A helical minibinder against PhoU

The starting design is a 63-residue minibinder, two helices joined by a loop, lying across a mostly helical face of its target, the phosphate-specific transport system accessory protein PhoU from Planctomycetota. Every structure and outcome described here reflects a computed view of the interface rather than a laboratory measurement.

Target sequence: MTRHIEHHIAQLKDSILRFGTIVEESISLSNTALFKQDVVLAQKVIANDAEIDRIEVELEEECLKVLALYQPVAADLRFVVAVLKINNDLERIGDLASNIAKTVSRLTTTGPFKLPQEISIMAKQAEEMVKKSLDAVVKADSDLARQIREEDDVVDAGRQAVHRLVVQQIQESPEKVESLLQINSVSKHLERIADMATNIAEDVIYMVTGEIVRHRHGDDIKST

Starting binder sequence: NREEALEEIEEILQFLLKTLEEEEKEYEEDDDVDEEEREKFRRKARRKKGNLNSALERIRKLR

Computed backbone of the complex, before any changes:
Amino acid sequence: MTRHIEHHIAQLKDSILRFGTIVEESISLSNTALFKQDVVLAQKVIANDAEIDRIEVELEEECLKVLALYQPVAADLRFVVAVLKINNDLERIGDLASNIAKTVSRLTTTGPFKLPQEISIMAKQAEEMVKKSLDAVVKADSDLARQIREEDDVVDAGRQAVHRLVVQQIQESPEKVESLLQINSVSKHLERIADMATNIAEDVIYMVTGEIVRHRHGDDIKST
Amino acid sequence: NREEALEEIEEILQFLLKTLEEEEKEYEEDDDVDEEEREKFRRKARRKKGNLNSALERIRKLR
């Protein structure tokens, strides 16, 4: 009976959206911990990563069961595949948020630290991109998803600026090399969070339109 | 067509497995990742590979 697959599809949608909320909160808390230099909050973010890992595995297993038991086609297949891919991207974002939280503890070892303004800009932009990507999932909004892909430039520019600043500062103050490398690592993690948000946006476009738009020896990929 | 759907599902599962293997290589090569983080990812990847391979086996039996 097709009512069982419809129930599972609805359950998957509810589960991926709840997982998105959990990961979005993890980013927000890791950014807050970074800006406020709050080690206690950072430890909470790190500890919560185990729950994120568990949720990702359970949702993956449910998607794989739906594929095996029901062999969905067309839009249902695209939806299950999109959930699998978004699920992986969300877990990756959670892991990156945890890694940012770990740098808070490392940076505060020698007392309060100073963050370049570019880190604040990147953090706010990456968090906003994740929020928008999840909104695009909720609304099945491929137009919003296409806009998100264009917002990555701010984060990319920030990462390049942080890298140049770190290189310069190491040359001028080599005794600060360890803290400067941690700041560079934060910028790399933030850039990757933004990358994952664009991956989620691409998954929404696939879910809605059925096409993967990419270059392939001059040919477009066609779907049925 | 059931055969076409099963073939497409198998291709998607193989792609996901390949993507996971590429992610593993990325983690092993990332100097910013410490050994505890690598080991945590290795355990997760083994679990996910097991799940993907089990799903592949079930799909292949239906063909």
């Amino acid at each position: 009976m097709t009512r069982h697959i419809e129930h599972h599809i609805a359950q998957l949608k509810d589960s991926i959206l709840r997982f998105g909320t959990i990961v979005e909160e993890s980013i927000s808390l890791s950014n807050t911990a970074l800006f406020k230099q709050d080690v206690v909050l950072a430890q909470k973010v790190i500890a919560n990563d185990a729950e994120i890992d568990r949720i990702e595995v359970e949702l993956e297993e449910e998607c794989l069961k739906v594929l095996a038991l029901y062999q969905p086609v067309a839009a249902d297949l695209r939806f299950v595949v999109a959930v699998l891919k978004i699920n992986n991207d969300l877990e990756r974002i959670g892991d990156l948020a945890s890694n940012i939280a770990k740098t808070v503890s490392r940076l505060t070892t020698t007392g309060p630290f100073k963050l370049p303004q570019e880190i604040s800009i990147m953090a706010k932009q990456a968090e906003e991109m994740v929020k928008k990507s999840l909104d695009a999932v909720v609304k099945a909004d491929s137009d919003l998803a296409r806009q998100i892909r264009e917002e990555d430039d701010v984060v990319d520019a920030g990462r390049q600026a942080v890298h140049r600043l770190v290189v310069q500062q190491i040359q001028e103050s080599p005794e600060k090399v360890e803290s400067l490398l941690q700041i560079n690592s934060v910028s790399k993690h933030l850039e990757r969070i933004a990358d994952m948000a664009t991956n989620i946006a691409e998954d929404v476009i696939y879910m809605v339109t059925g096409e993967i738009v990419r270059h392939r020896h001059g040919d477009d990929i066609k779907s049925t | 067509n059931r055969e076409e759907a099963l073939e497409e599902i198998e291709e998607i599962l193989q792609f996901l497995l390949k993507t996971l293997e590429e992610e593993e290589k990325e983690y092993e090569e990332d100097d910013d990742v410490d050994e505890e983080e690598r080991e945590k990812f290795r355990r997760k990847a083994r679990r996910k590979k097991g799940n993907l391979n089990s799903a592949l086996e079930r799909i292949r039996k239906l063909r």

On the binder's first helix, Ile9, Ile12 and Leu16 cover a hydrophobic patch formed by target Leu67, Leu77, Val81 and Leu84. Farther along, binder Glu23 and Glu26 pair with target Arg92. The second helix runs back alongside, offering Lys40, Lys44 and Lys48 to acidic target residues before resting Leu52 and Ala55 against target Leu64. This is the first baseline, and any design that improves on the baseline replaces it.

1. E23K in the first helix and D32E in the loop are together predicted to boost binding. Binder Glu23 pairs with target Arg92, whereas the lysine pairs with neighbouring Glu91. The loop gives up its salt bridges to target Lys188 and Arg192, while binder Lys44 gains one to target Glu56. Position 23 faces both charges, and the acid may be the better partner, though neither mutation is tested alone. Both enter the baseline.

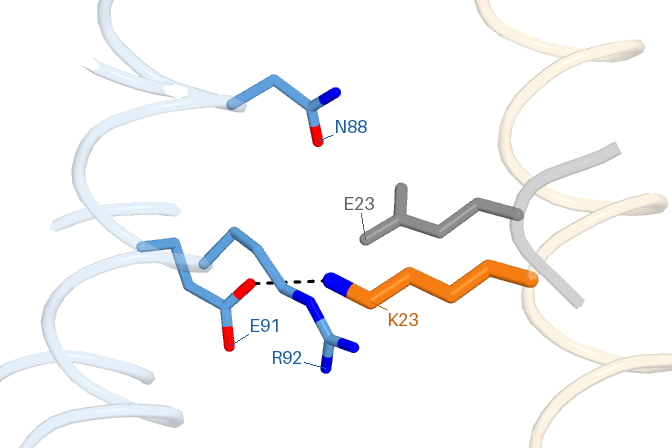
E23K beside target Asn88, Glu91 and Arg92, with the old side chain in gray, the new one in orange and target residues in blue. These views use one predicted model apiece and draw its polar contacts as dashes; the description keeps to bonds found in a majority of the models.

2. With A5S and L62F, near opposite ends of the binder chain, predicted binding is reduced. The serine keeps alanine's contact with target Val73 and adds hydrogen bonds to the backbone of Gln71 and Pro72. The phenylalanine, however, only grazes target Gln71, where leucine sits snugly, and binder Lys23 loses its salt bridge to target Glu91. The new hydrogen bonds apparently do not cover these losses, and the baseline stays.

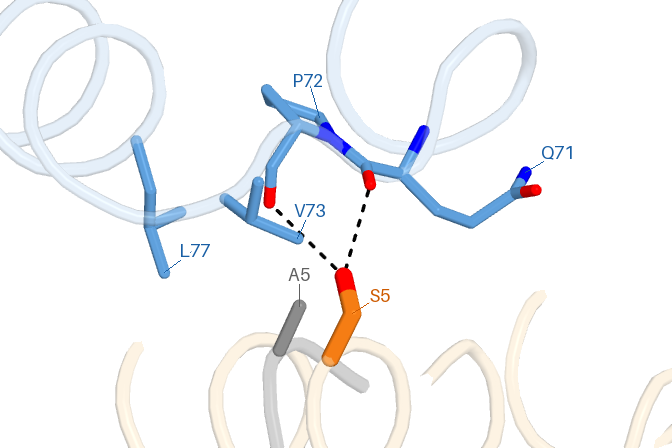
A5S with target Gln71, Pro72, Val73 and Leu77.

3. K44H and K48R, a turn apart on the second helix, are predicted to diminish binding sharply. In the baseline, binder Lys44 forms salt bridges with target Asp53, Glu56 and Glu91. Histidine, shorter and mostly uncharged, merely leans on Asp53. Arginine at 48 preserves the bridges to target Glu56 and Glu60, but neither new residue keeps the contact with Val57. Lost charge at 44 is a plausible cause, although the arginine may contribute. Neither is kept.

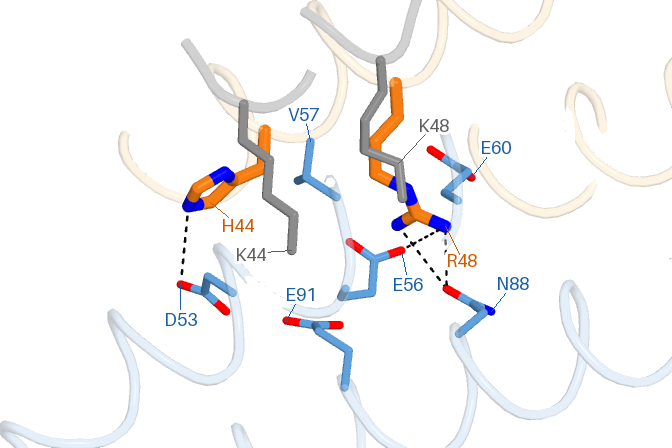
K44H and K48R among target Asp53, Glu56, Val57, Glu60 and Glu91.

4. Combining F15Y and K23E in the first helix with A55P in the second leaves predicted binding greatly reduced. The tyrosine makes fuller contact with target Lys85. The restored glutamate regains target Arg92 but sits close to the like charge of Glu91. Proline loses alanine's light contact with target Leu64 and, lacking a backbone amide hydrogen, may distort the helix. Repulsion and distortion could both be at work, and the set is dropped.

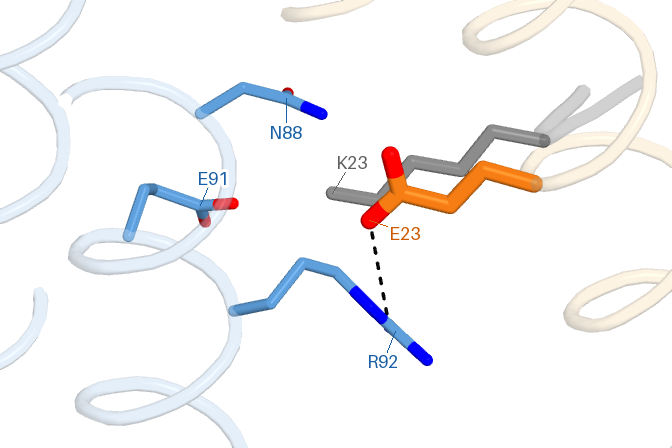
K23E near target Asn88, Glu91 and Arg92.

5. L13I, alone in the first helix, improves predicted binding. Leucine and isoleucine both just brush target Leu64, so the contacts do not explain the gain. Moving the branch point may subtly alter how the binder's helices fit together, but that is conjecture. Ile13 joins the baseline.

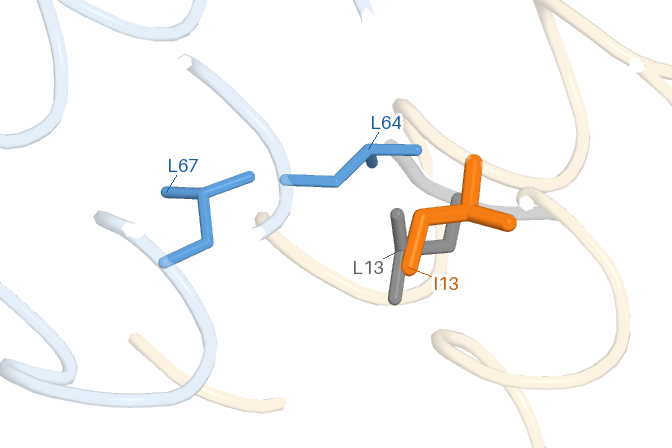
L13I next to target Leu64 and Leu67.

6. The next design carries E8G in the first helix with F41A and K44N in the second, and its predicted binding is reduced. Glycine gives up the glutamate's contact with target Leu77 and its hydrogen bond to Tyr206. Asparagine scarcely reaches target Asp53, and the lysine's salt bridges disappear. Binder position 41 has no lasting target contact with either side chain. The result again fits a need for positive charge at 44 without isolating it, and the baseline stands.

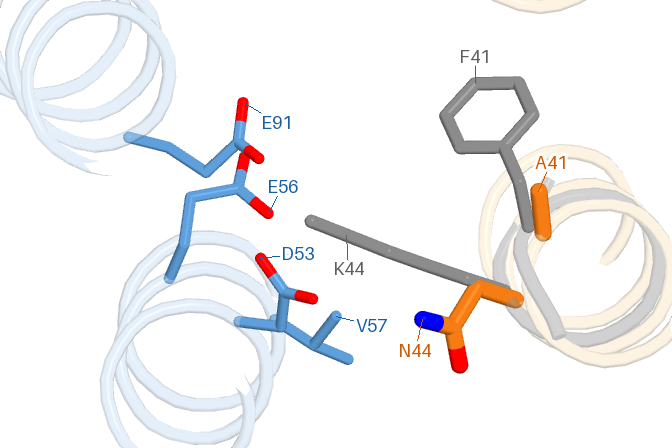
K44N and F41A with target Asp53, Glu56, Val57 and Glu91.

7. Predicted binding is essentially unchanged by T19V, in the first helix. Threonine and valine are similar in shape, and each only skims target Asn88, which suggests that the hydroxyl does little for the interface. The baseline retains Thr19.

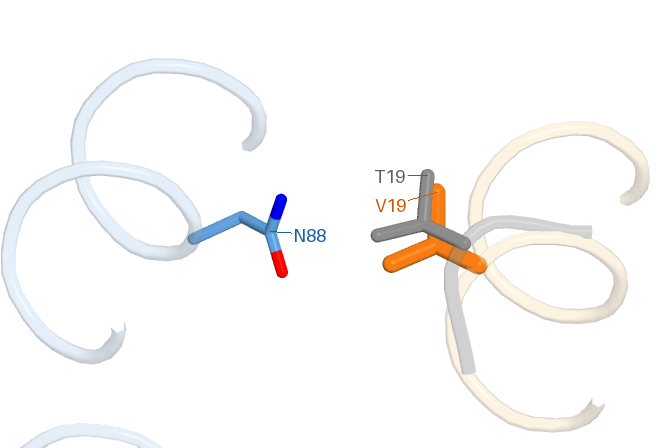
T19V beside target Asn88.

8. I12F, in the first helix, is predicted to diminish binding. The ring meets the same target residues as isoleucine: Val81, Leu84 and Lys85. Farther along the helix, however, binder Leu16, Glu26 and Tyr27 lose their respective contacts with target Leu84, Arg92 and Asp95. The larger side chain probably keeps the rest of the helix from seating fully, and it is not carried forward.

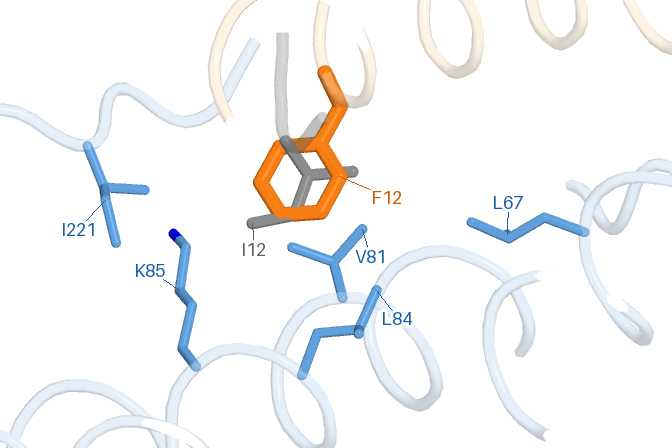
I12F with target Leu67, Val81, Leu84, Lys85 and Ile221.

9. L52M, in the second helix, leaves predicted binding about the same. Leucine rests firmly on target Leu64, while the more flexible methionine touches Glu60 and Leu64 lightly. Binder Arg58 gains a hydrogen bond to the backbone of target Ala68, and binder Glu8 loses its bond to target Tyr206. These small changes may cancel, and Leu52 stays.

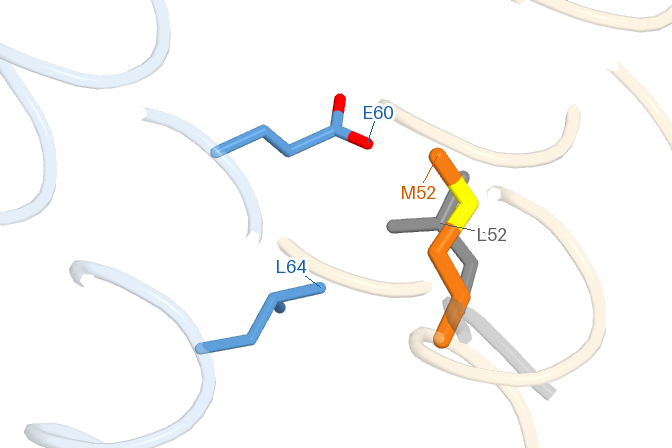
L52M near target Glu60 and Leu64.

10. L16D and E26D in the first helix, with L52A in the second, are predicted to diminish binding severely. Aspartate at 16 replaces a hydrophobic contact on target Leu84 with a negative charge near Glu60. The shorter acid at 26 no longer bridges to target Arg92, and alanine at 52 hardly reaches target Leu64. Each change is plausibly costly, but their shares cannot be separated, and all are discarded.

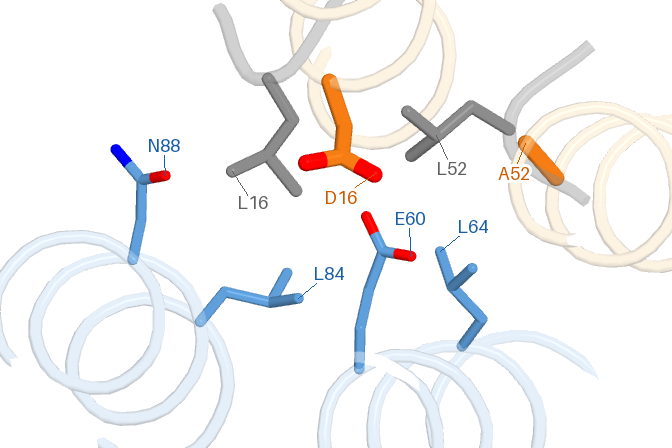
L16D and L52A with target Glu60, Leu64, Leu84 and Asn88.

11. With E8L and I12V in the first helix and L62M at the end of the second, predicted binding is improved. Leucine at 8 forgoes the hydrogen bond to target Tyr206 but covers Val81 as well as Leu77. Valine keeps all of isoleucine's partners, and methionine stays against target Gln71. Binder Glu26 also picks up a salt bridge to target Arg192. Better coverage of the hydrophobic patch is a reasonable explanation, but the credit belongs to the set, which becomes part of the baseline.

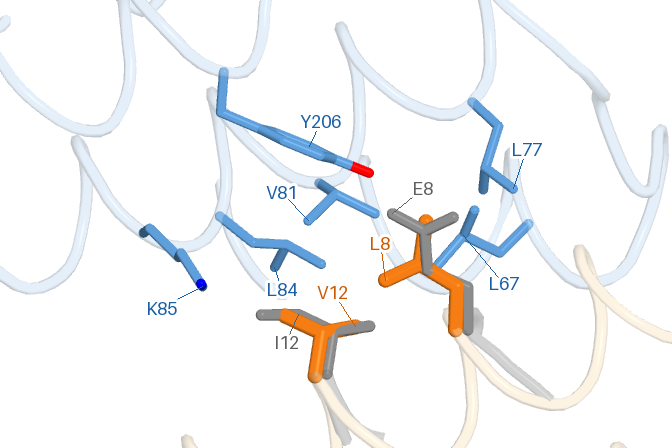
E8L and I12V among target Leu67, Leu77, Val81, Leu84, Lys85 and Tyr206.

12. K48W, in the second helix, greatly reduces predicted binding. The lysine lies along target Val57 and forms salt bridges with Glu56 and Glu60. Tryptophan hydrogen-bonds to Glu56 and touches target Asn88, but brings no charge. The binder shifts, and although salt bridges form at its loop, its Leu8 and Val12 lose contact with target Val81 and Leu84, respectively. A bulky neutral ring seems poorly suited to this acidic site, so Lys48 remains.

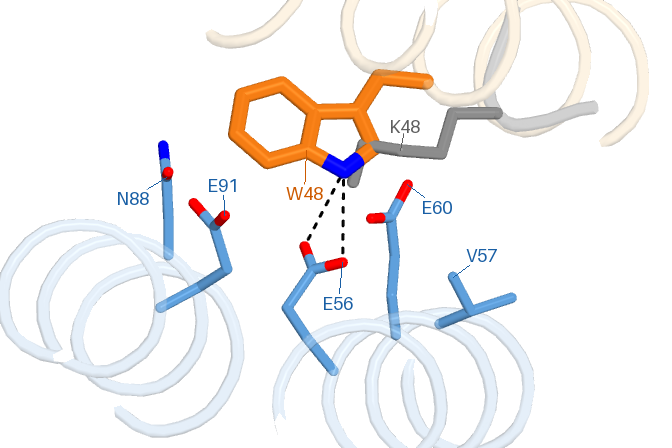
K48W with target Glu56, Val57, Glu60, Asn88 and Glu91.

13. Predicted binding is also much reduced with V12G, in the first helix. Glycine has no side chain to set against target Val81, Leu84 and Lys85. The binder moves, and its Tyr27 loses the hydrogen bond to target Asp95. Glycine may loosen the helix too. Taken with I12F, this suggests that position 12 must fill its space without overfilling it. Val12 is retained.

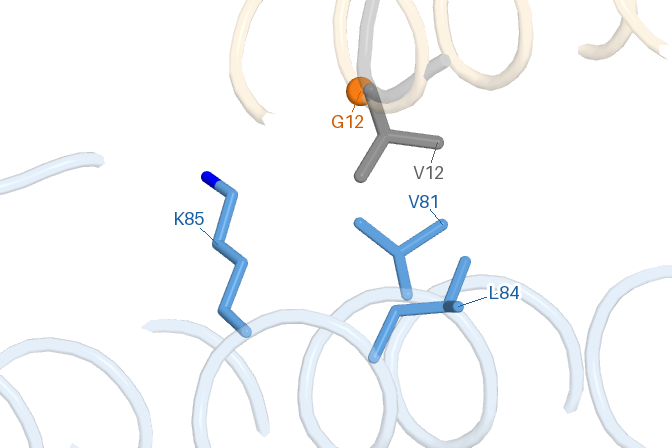
V12G beside target Val81, Leu84 and Lys85.

14. L8F, a turn earlier on the same helix, is predicted to diminish binding. The ring keeps target Leu77 and Val81 and adds Tyr206, but binder Val12 loses its contact with target Leu84. Extra bulk here seems to come at the expense of the neighbour's fit, and the baseline keeps Leu8.

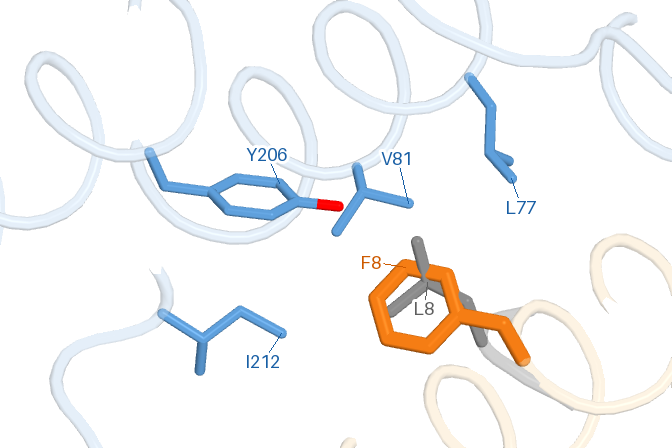
L8F with target Leu77, Val81, Tyr206 and Ile212.

15. Pairing F41A with K48W in the second helix leaves predicted binding drastically reduced. The binder cannot be placed reliably on the target, so there are no new contacts to interpret. K48W is damaging alone, and removing Phe41, which has no stable target contact, may additionally weaken the binder's own fold. Neither mutation is adopted.

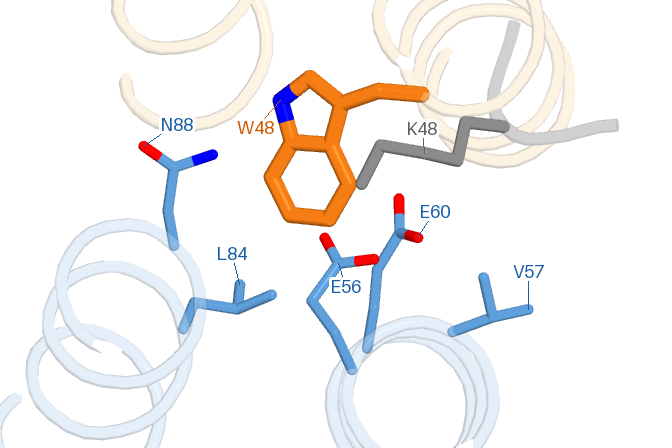
K48W near target Glu56, Val57, Glu60, Leu84 and Asn88.

The best design overall is design 11, which carries E8L, V12 in place of the original isoleucine (I12V), L13I, E23K, D32E and L62M. Its predicted binding is greatly improved over the start, and its interface is modelled with confidence.

Final binder sequence: NREEALELIEEVIQFLLKTLEEKEKEYEEDDEVDEEEREKFRRKARRKKGNLNSALERIRKMR

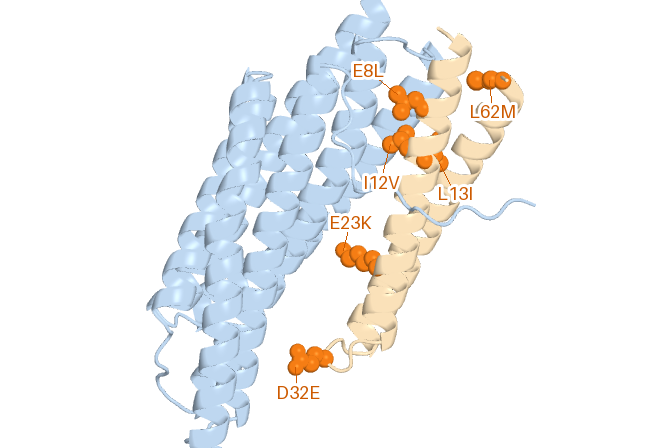
The final complex, with the target in pale blue, the binder in pale orange and side chains that differ from the start as orange spheres.

For this face of PhoU, the predictions favor medium-sized aliphatic side chains over the patch formed by target Leu67, Leu77, Val81 and Leu84, supplied here by binder Leu8, Ile9, Val12 and Leu16. Beside target Leu64, they prefer isoleucine to leucine at binder position 13 and accept leucine or methionine at 52. They disfavor phenylalanine at 8 or 12, even when it preserves or adds local contacts, and strongly disfavor glycine at 12.

Across the polar part of the site, the predictions favor long side chains of complementary charge. Binder Lys44 and Lys48 serve target Asp53, Glu56, Glu60 and Glu91, binder Lys23 pairs with target Glu91 and Asp95, and binder Glu26 reaches target Arg92 and Arg192. Tryptophan at 48 is the clearest thing to avoid there. Removing the charge at 44, placing an acid at 16 and putting proline in the second helix also look unfavorable, though that evidence comes only from combined mutations.